# Side-chain substitutions in a minibinder against a Vibrio nucleoside 2-deoxyribosyltransferase

The starting design is an 83-residue minibinder that rests its second and third helices, and the loop between them, against nucleoside 2-deoxyribosyltransferase from Vibrio. All structures and effects described here are predictions from a structural model, plausible but untested by experiment.

Target sequence: MKKVYIAGPMTGLPEINKPAFFAMEEELKSRGCIVMNPAILPDGFEWEEYMHICIPMMACCDTVVFLDGWQLSKGARLEYDKAVEMGKQLVTKPLLESKVA

Starting design: NMKAIIAQKAVAKLEKDPTMDNYLEAIKAISDIFDYFMDEYGGDDYLDEDALGDEDKLLLQQGRTMDTTLFKLFAIVLELMAQ

The two are predicted to dock like this:
């Protein structure tokens, strides 16, 4: 059973891009994955505090899925660097859709 | 564009020799492409791609394509390290 962390852009987007995170969560759950979704965290914390919380959340997962636009997100790029260091399986949304097809 | 050339060379080196060191070099070169967009267009997670000039549109597309390639190559790097 795969444990999947969702990474992607949140800062500066409409609704903090939460709909994209929850849509990916629903897709992953439909595939039988256990989902770690940072969009469930309360609003109002500092960026550094979110990173302090989210890195351990990601460390508990075996796979990290990156949402569209992640390359222009400082947080998602930091998570990418950490996921590489930890040897996590890396998946983008297009790669996930390719596997389904 | 020099950033695209540097990144393409790093990816080619990684394709020929899939080591973690070469992977990290390719990550850095590709990150420099996206840093350019964040510096030029106000950063964060919002960019109006339709408003970009042709050269910048191509550069952004090249960066995204190379990222997809890197994700596939990372699986190979991890597999080889496990042996």
């Amino acid at each position: 059973m795969k444990k999947v962390y969702i990474a992607g852009p949140m800062t500066g987007l409409p609704e903090i891009n939460k709909p994209a995170f929850f849509a990916m969560e629903e897709e992953l759950k439909s595939r039988g994955c256990i989902v770690m979704n940072p969009a469930i965290l309360p609003d109002g914390f500092e960026w550094e505090e979110y990173m302090h919380i989210c890195i351990p959340m990601m460390a508990c997962c075996d796979t990290v899925v990156f949402l569209d636009g992640w390359q222009l997100s400082k947080g998602a790029r930091l998570e990418y660097d950490k996921a590489v260091e930890m040897g996590k399986q890396l998946v983008t949304k297009p790669l996930l859709e390719s596997k389904v097809a | 564009n020099m950033k695209a050339i540097i990144a393409q060379k790093a990816v080619a080196k990684l394709e020929k020799d899939p080591t973690m060191d070469n992977y990290l070099e390719a990550i850095k070169a590709i990150s420099d492409i996206f840093d350019y967009f964040m510096d030029e267009y106000g950063g964060d997670d919002y960019l109006d791609e339709d408003a970009l000039g042709d050269e910048d549109k191509l550069l952004l597309q090249q960066g995204r394509t190379m990222d997809t390639t890197l994700f596939k190559l990372f699986a190979i790097v991890l597999e080889l390290m496990a042996q």

On binder helix 2, Tyr23 and Ile27 meet target Tyr80 and Val84, while binder Phe34 lies against target Gln71, Leu72 and Arg77. In the binder's loop, Asp45 sits beside target Pro9, Thr11 and Ser73. From helix 3, binder Phe71 reaches into a hydrophobic patch around target Trp70. Each variant is made from, and compared with, the best design so far, called the parent sequence. All substitutions are in the binder.

1. Thr68→Val changes a helix 3 residue that only grazes target Leu95. The variant ranks higher and becomes the parent sequence. The valine lightly touches target Thr92, and binder Asp45 loses a hydrogen bond to the backbone of target Met10. These contacts do not explain the gain, though a methyl in place of a hydroxyl may suit the nonpolar surroundings.

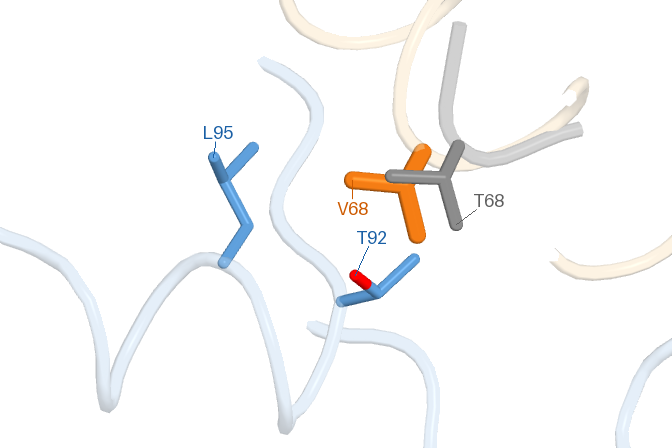
Thr68→Val near target Thr92 and Leu95, with the old side chain gray, the new one orange and target residues blue. Only one of the repeated predictions is pictured each time, with dashes for its possible hydrogen bonds; the discussion ignores those that don't recur across predictions.

2. Asp44→Trp and Phe71→Gln are made together. The loop aspartate hydrogen-bonds to the backbone of target Lys74, and the phenylalanine nestles among target Phe66, Trp70, Tyr80, Leu90, Val91, Thr92 and Leu95. The pair is expected to reduce affinity greatly and is dropped. No reliable binding arrangement emerges. A polar amide plausibly fills the hydrophobic patch poorly, but either substitution could be responsible.

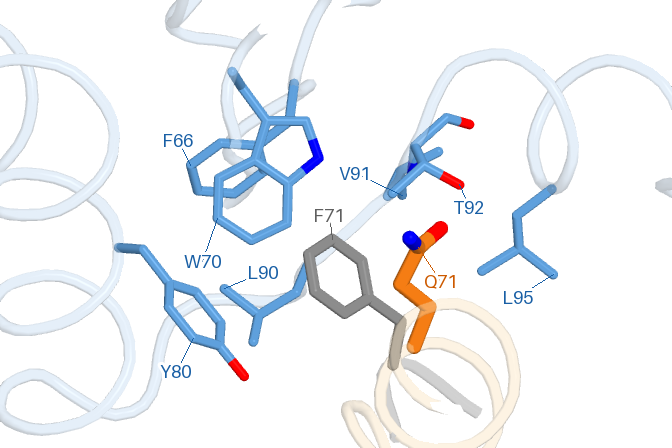
Phe71→Gln overlaid on the parent's pose, among target residues including Phe66, Trp70 and Tyr80.

3. Tyr23→Phe comes with Leu60→Tyr. Binder Tyr23 hydrogen-bonds to target Tyr80 and leans on target Val84, whereas the leucine has no consistent target contact. This variant ranks higher, and both substitutions are carried forward. The phenylalanine gives up the hydrogen bond but stays against Val84, and the new tyrosine reaches target Leu72. The added packing may outweigh the lost bond, although the two effects cannot be separated.

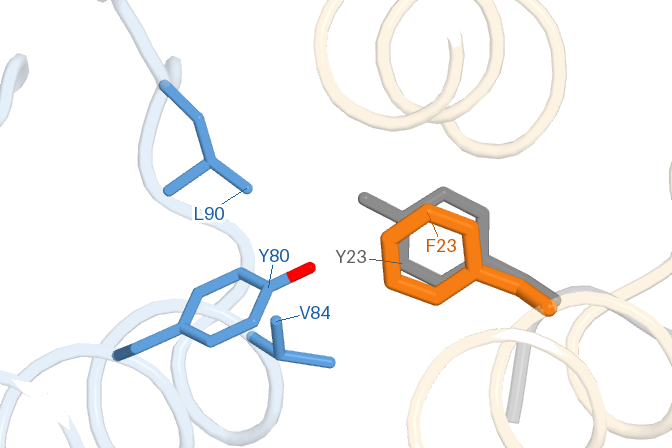
Tyr23→Phe beside target Tyr80, Val84 and Leu90.

4. Asp44→Tyr alters a loop residue that, in the current parent sequence, just brushes target Thr11 and Leu72. The result ranks far lower and is set aside. The binder can no longer be placed with confidence, suggesting that the aspartate's charge or its influence on loop shape matters more than its light contacts imply.

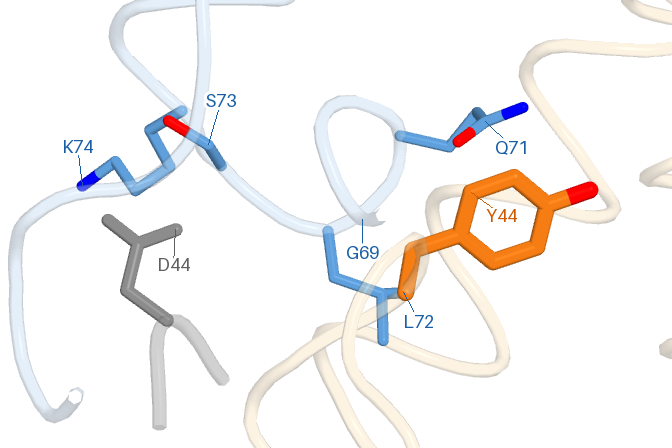
Asp44→Tyr overlaid on the parent's pose, near target Gln71, Leu72 and Lys74.

5. Asp35→Ser replaces the helix 2 residue that forms a salt bridge with target Arg77. It is expected to reduce affinity sharply, so the aspartate stays. The modelled complex becomes uncertain. Serine is shorter and uncharged, and probably cannot hold the arginine as a carboxylate does.

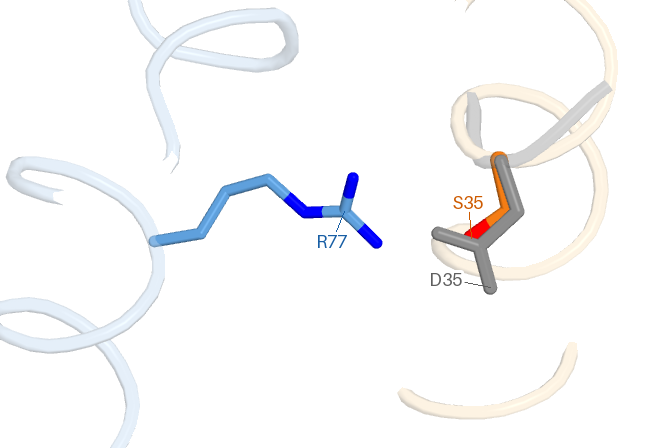
Asp35→Ser overlaid on the parent's pose, with target Arg77.

6. Asp44→His puts an imidazole ring where the aspartate skims target Thr11 and Leu72. Ranking far lower, the variant is discarded. It has no dependable placement on the target. Histidine can form hydrogen bonds but carries no negative charge, so polarity alone seems insufficient here.

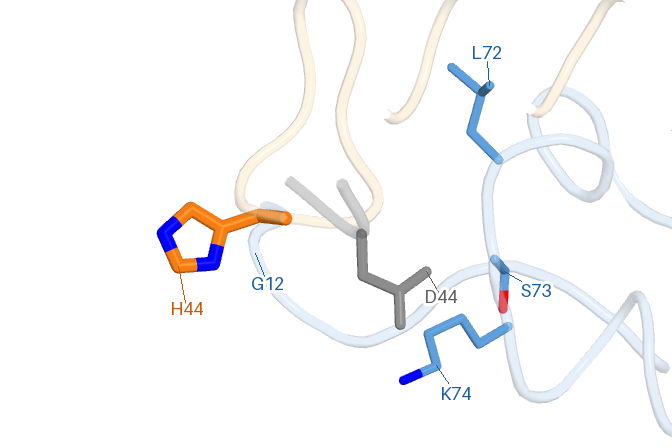
Asp44→His overlaid on the parent's pose, near target Gly12, Leu72 and Lys74.

7. Asp44→Val brings a small, branched side chain to the same light contact with target Thr11 and Leu72. This is expected to reduce affinity substantially and is not kept. Valine grazes only Leu72. Binder Ser31 and Met38 lose contacts with target Arg77, and binder Phe74 leaves target Gly87. Such scattered losses suggest that altering the loop shifts how both helices sit.

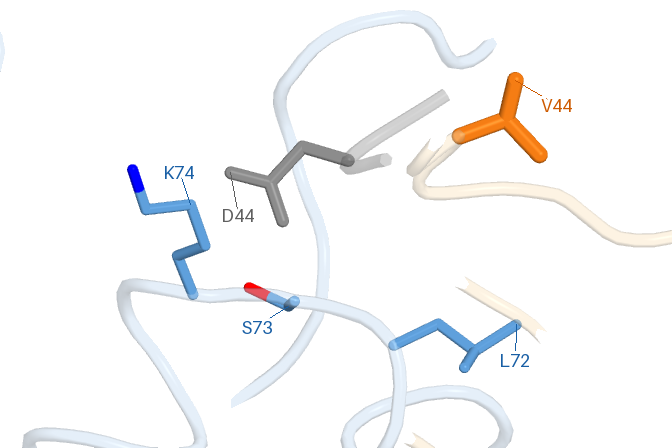
Asp44→Val beside target Leu72, Ser73 and Lys74.

8. Phe34→Leu exchanges the helix 2 ring that lies against target Gln71 and Leu72. The variant ranks far below the parent sequence, which is retained. Its position on the target is unresolved. Leucine is also hydrophobic, so the site probably needs the reach and flat face of the ring.

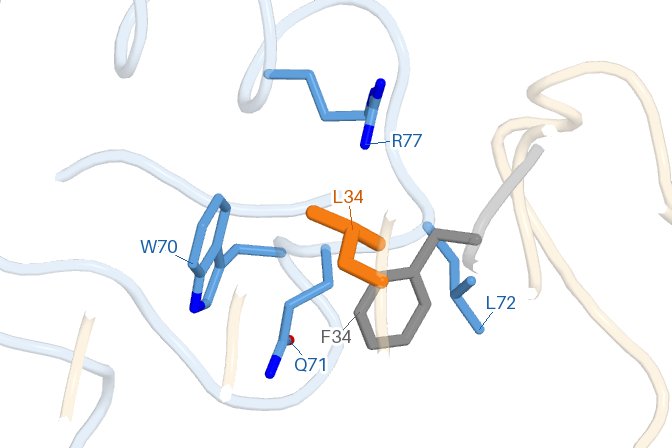
Phe34→Leu with target Trp70, Gln71, Leu72 and Arg77.

9. Arg64→His changes a helix 3 residue in marginal contact with target Gln71. The substitution is expected to reduce affinity greatly and is rejected. No convincing complex is predicted. The arginine's slight contact does not explain this, though its charge or its preference for helices may contribute.

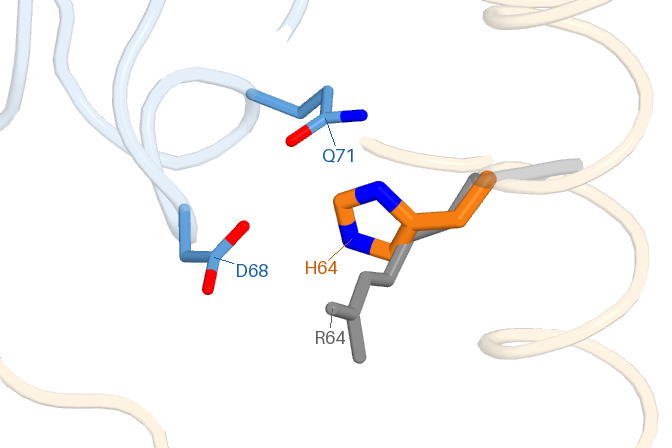
Arg64→His overlaid on the parent's pose, near target Asp68 and Gln71.

10. Asp67→Gln and Lys72→Glu both fall on helix 3. The aspartate rests on target Trp70 and hydrogen-bonds to target Gln71, while the lysine lies along target Leu95. Together they rank far lower, and neither is kept. Both new side chains preserve the packing, but the hydrogen bond disappears and binder Phe34 loses target Leu72. The missing bond may be to blame, as may the charge reversal.

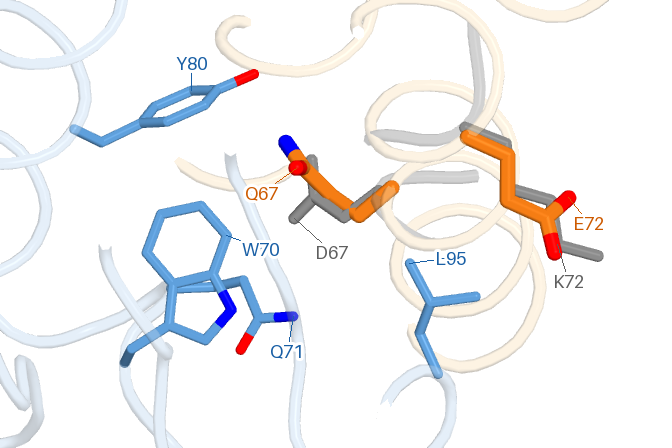
Asp67→Gln and Lys72→Glu with target Trp70, Gln71, Tyr80 and Leu95.

11. Asp44→Leu swaps the aspartate bordering target Thr11 and Leu72 for a nonpolar residue of similar shape. It ranks far lower, leaving the parent sequence in place. The model finds no trustworthy fit, which suggests that the carboxylate itself is what counts, perhaps because the positive target Lys74 is nearby.

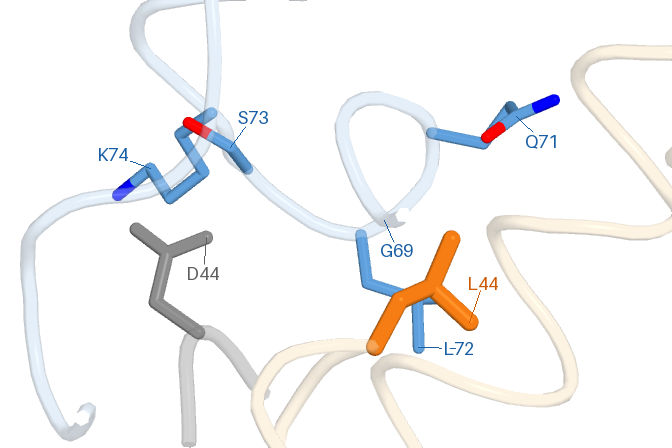
Asp44→Leu overlaid on the parent's pose, near target Leu72, Ser73 and Lys74.

12. Met38→Glu replaces a helix 2 side chain lying across target Leu72 and Arg77. The change is expected to reduce affinity and is not adopted. Glutamate forms a salt bridge with Arg77, but neither it nor binder Phe34 packs against Leu72. The new charge pair apparently fails to repay the lost hydrophobic contact.

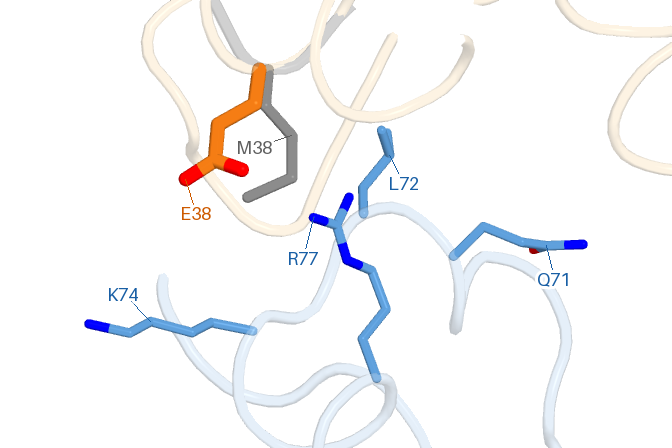
Met38→Glu with target Gln71, Leu72, Lys74 and Arg77.

13. Met38→Tyr is combined with Asp44→Thr. The methionine contacts target Leu72 and Arg77, and the aspartate brushes target Thr11 and Leu72. This combination ranks far lower and is dropped. Tyrosine lies against target Lys74 instead, threonine grazes Leu72, and binder Phe34 loses its Leu72 contact. Poorer coverage of that leucine and the missing carboxylate could both contribute.

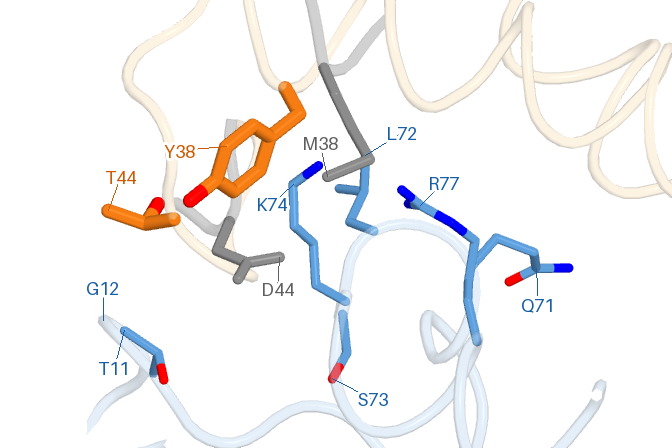
Met38→Tyr and Asp44→Thr among target residues including Thr11, Leu72, Lys74 and Arg77.

14. Asp67→Pro alters the residue that touches target Trp70 and hydrogen-bonds to target Gln71. Proline is expected to reduce affinity severely, so the parent sequence stands. The binder's placement becomes unreliable. Proline cannot supply the side-chain hydrogen bond and probably also distorts helix 3.

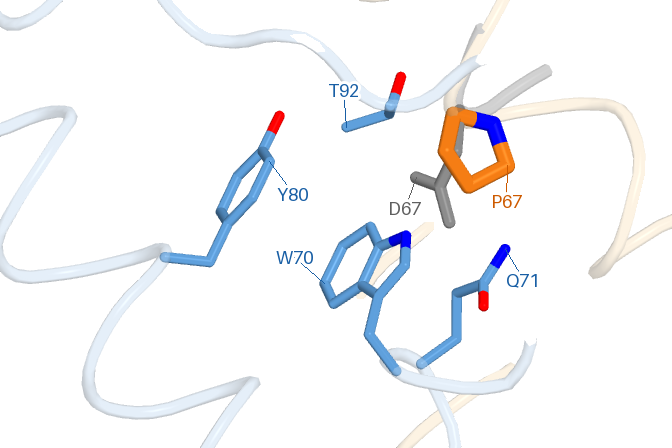
Asp67→Pro with target Trp70, Gln71, Tyr80 and Thr92.

15. Asp67→Tyr accompanies Phe74→Leu. The aspartate engages target Trp70 and Gln71, and the phenylalanine covers target Val84, Gly87 and Leu90. The variant ranks far lower and is discarded. With no well-defined complex, crowding by the tyrosine and reduced coverage by the leucine both remain possible causes.

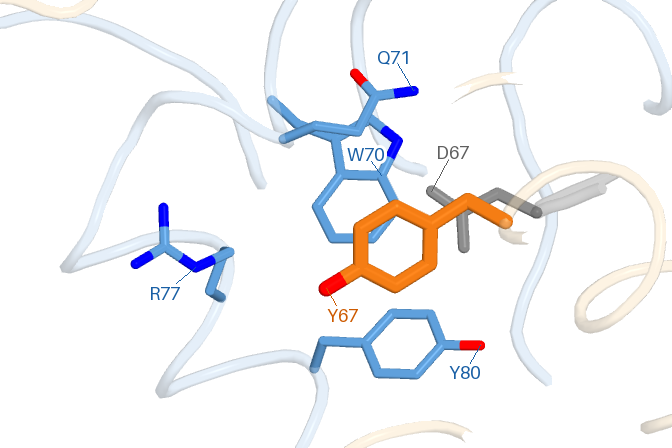
Asp67→Tyr with target Trp70, Gln71, Arg77 and Tyr80.

16. Asp45→Gly removes a loop side chain that has no stable target contact in the current parent sequence. The substitution is expected to enhance affinity and is carried forward. The glycine's backbone hydrogen-bonds to the backbone of target Leu72, while binder Ser31 loses a hydrogen bond to target Arg77. Glycine allows backbone angles that other residues disfavor, which may let the loop settle against the target.

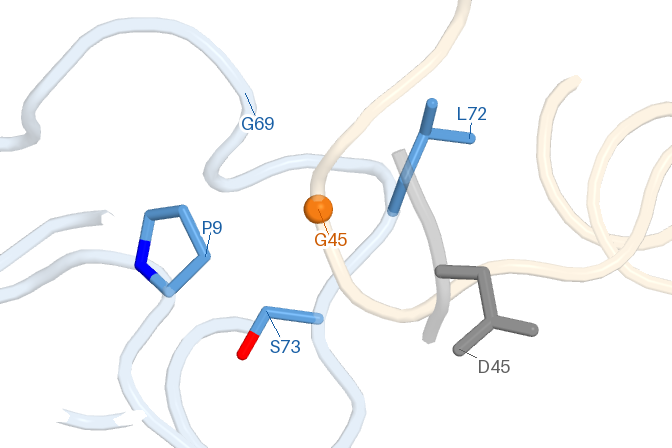
Asp45→Gly near target Pro9, Gly69, Leu72 and Ser73, with the old binder overlaid on the new pose.

17. Ile27→Lys changes a helix 2 residue resting on target Tyr80. The variant ranks about level with the parent sequence, which keeps its isoleucine. Lysine contacts target Tyr80 and Val84 and forms a salt bridge with target Asp81. Binder Phe34 trades target Leu72 for Arg77, the backbone bond of binder Gly45 moves from target Leu72 to Lys74, and binder Tyr46 gains target Pro9. The gains and losses appear to cancel.

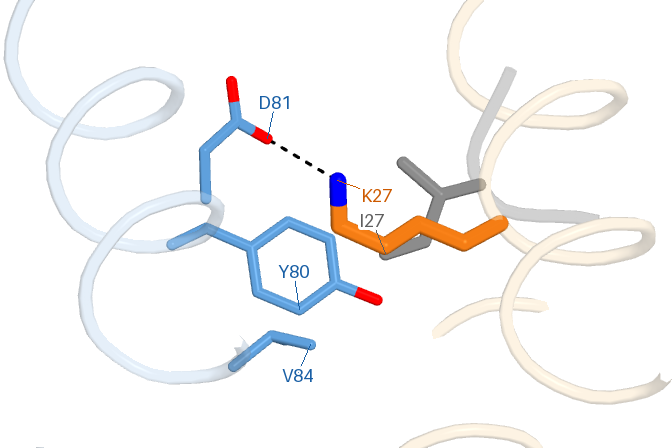
Ile27→Lys beside target Tyr80, Asp81 and Val84.

18. Met38→Tyr, now made alone, replaces a methionine that sits against target Leu72. It ranks lower and is not kept. The ring again contacts target Lys74 in place of Leu72, and binder Ser31 regains its hydrogen bond to target Arg77. As with glutamate, leaving Leu72 seems to cost more than the new contacts provide.

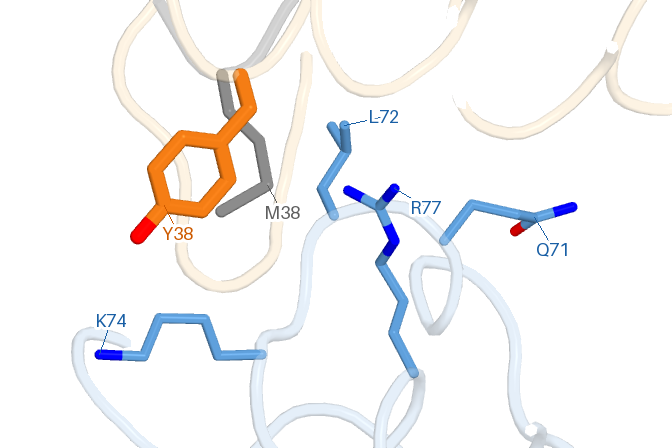
Met38→Tyr with target Gln71, Leu72, Lys74 and Arg77.

19. Asp67→Trp places an indole where the aspartate meets target Trp70 and hydrogen-bonds to target Gln71. This is expected to reduce affinity greatly, and the aspartate remains. No credible binding geometry is found. Taken with the other variants here, the result suggests a need for a short, acidic hydrogen-bond acceptor.

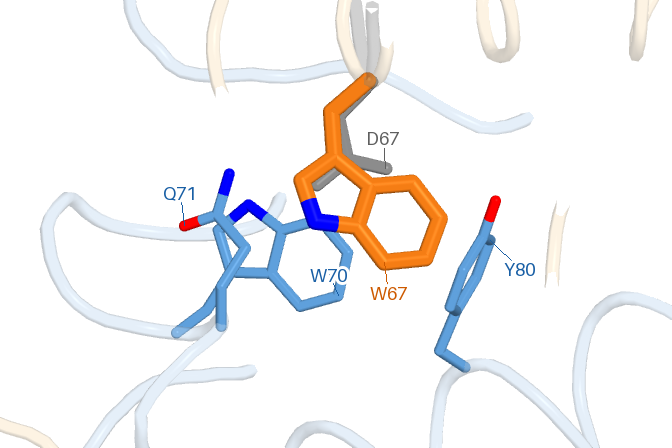
Asp67→Trp overlaid on the parent's pose, with target Trp70, Gln71 and Tyr80.

The best design overall is variant 16, which carries Tyr23→Phe, Asp45→Gly, Leu60→Tyr and Thr68→Val. It ranks far higher than the starting design, and its interface is predicted with confidence.

Final design: NMKAIIAQKAVAKLEKDPTMDNFLEAIKAISDIFDYFMDEYGGDGYLDEDALGDEDKLLYQQGRTMDVTLFKLFAIVLELMAQ

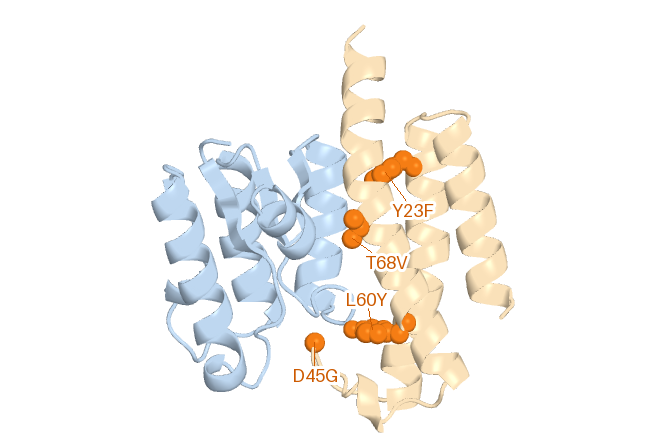
The final complex, with the target pale blue, the binder pale orange and side chains that differ from the start as orange spheres.

The predictions favor a binder that covers two hydrophobic areas. In one, binder Phe71 fills the patch around target Phe66, Trp70 and Tyr80, flanked by binder Val68 on target Leu95 and binder Phe23 and Phe74 on target Val84. Aromatic rings look preferable at binder positions 71 and 74, although each is replaced only alongside another substitution. In the other area, binder Phe34, Met38, Leu47 and Tyr60 surround target Leu72, with a ring preferred at binder position 34 and a flexible nonpolar chain at 38.

Around this packing, the predictions favor short acidic side chains: binder Asp35 for target Arg77, binder Asp67 for target Gln71, and Asp44 in the binder's loop. They also favor glycine at binder position 45, where the backbones pair, and arginine at 64. They disfavor neutral replacements for those three aspartates, proline at binder position 67, and new salt bridges that come at the expense of packing around target Leu72. Lightly contacting residues also deserve caution, since binder Asp44 and Arg64 hardly meet the target, yet every replacement tried is expected to reduce affinity greatly.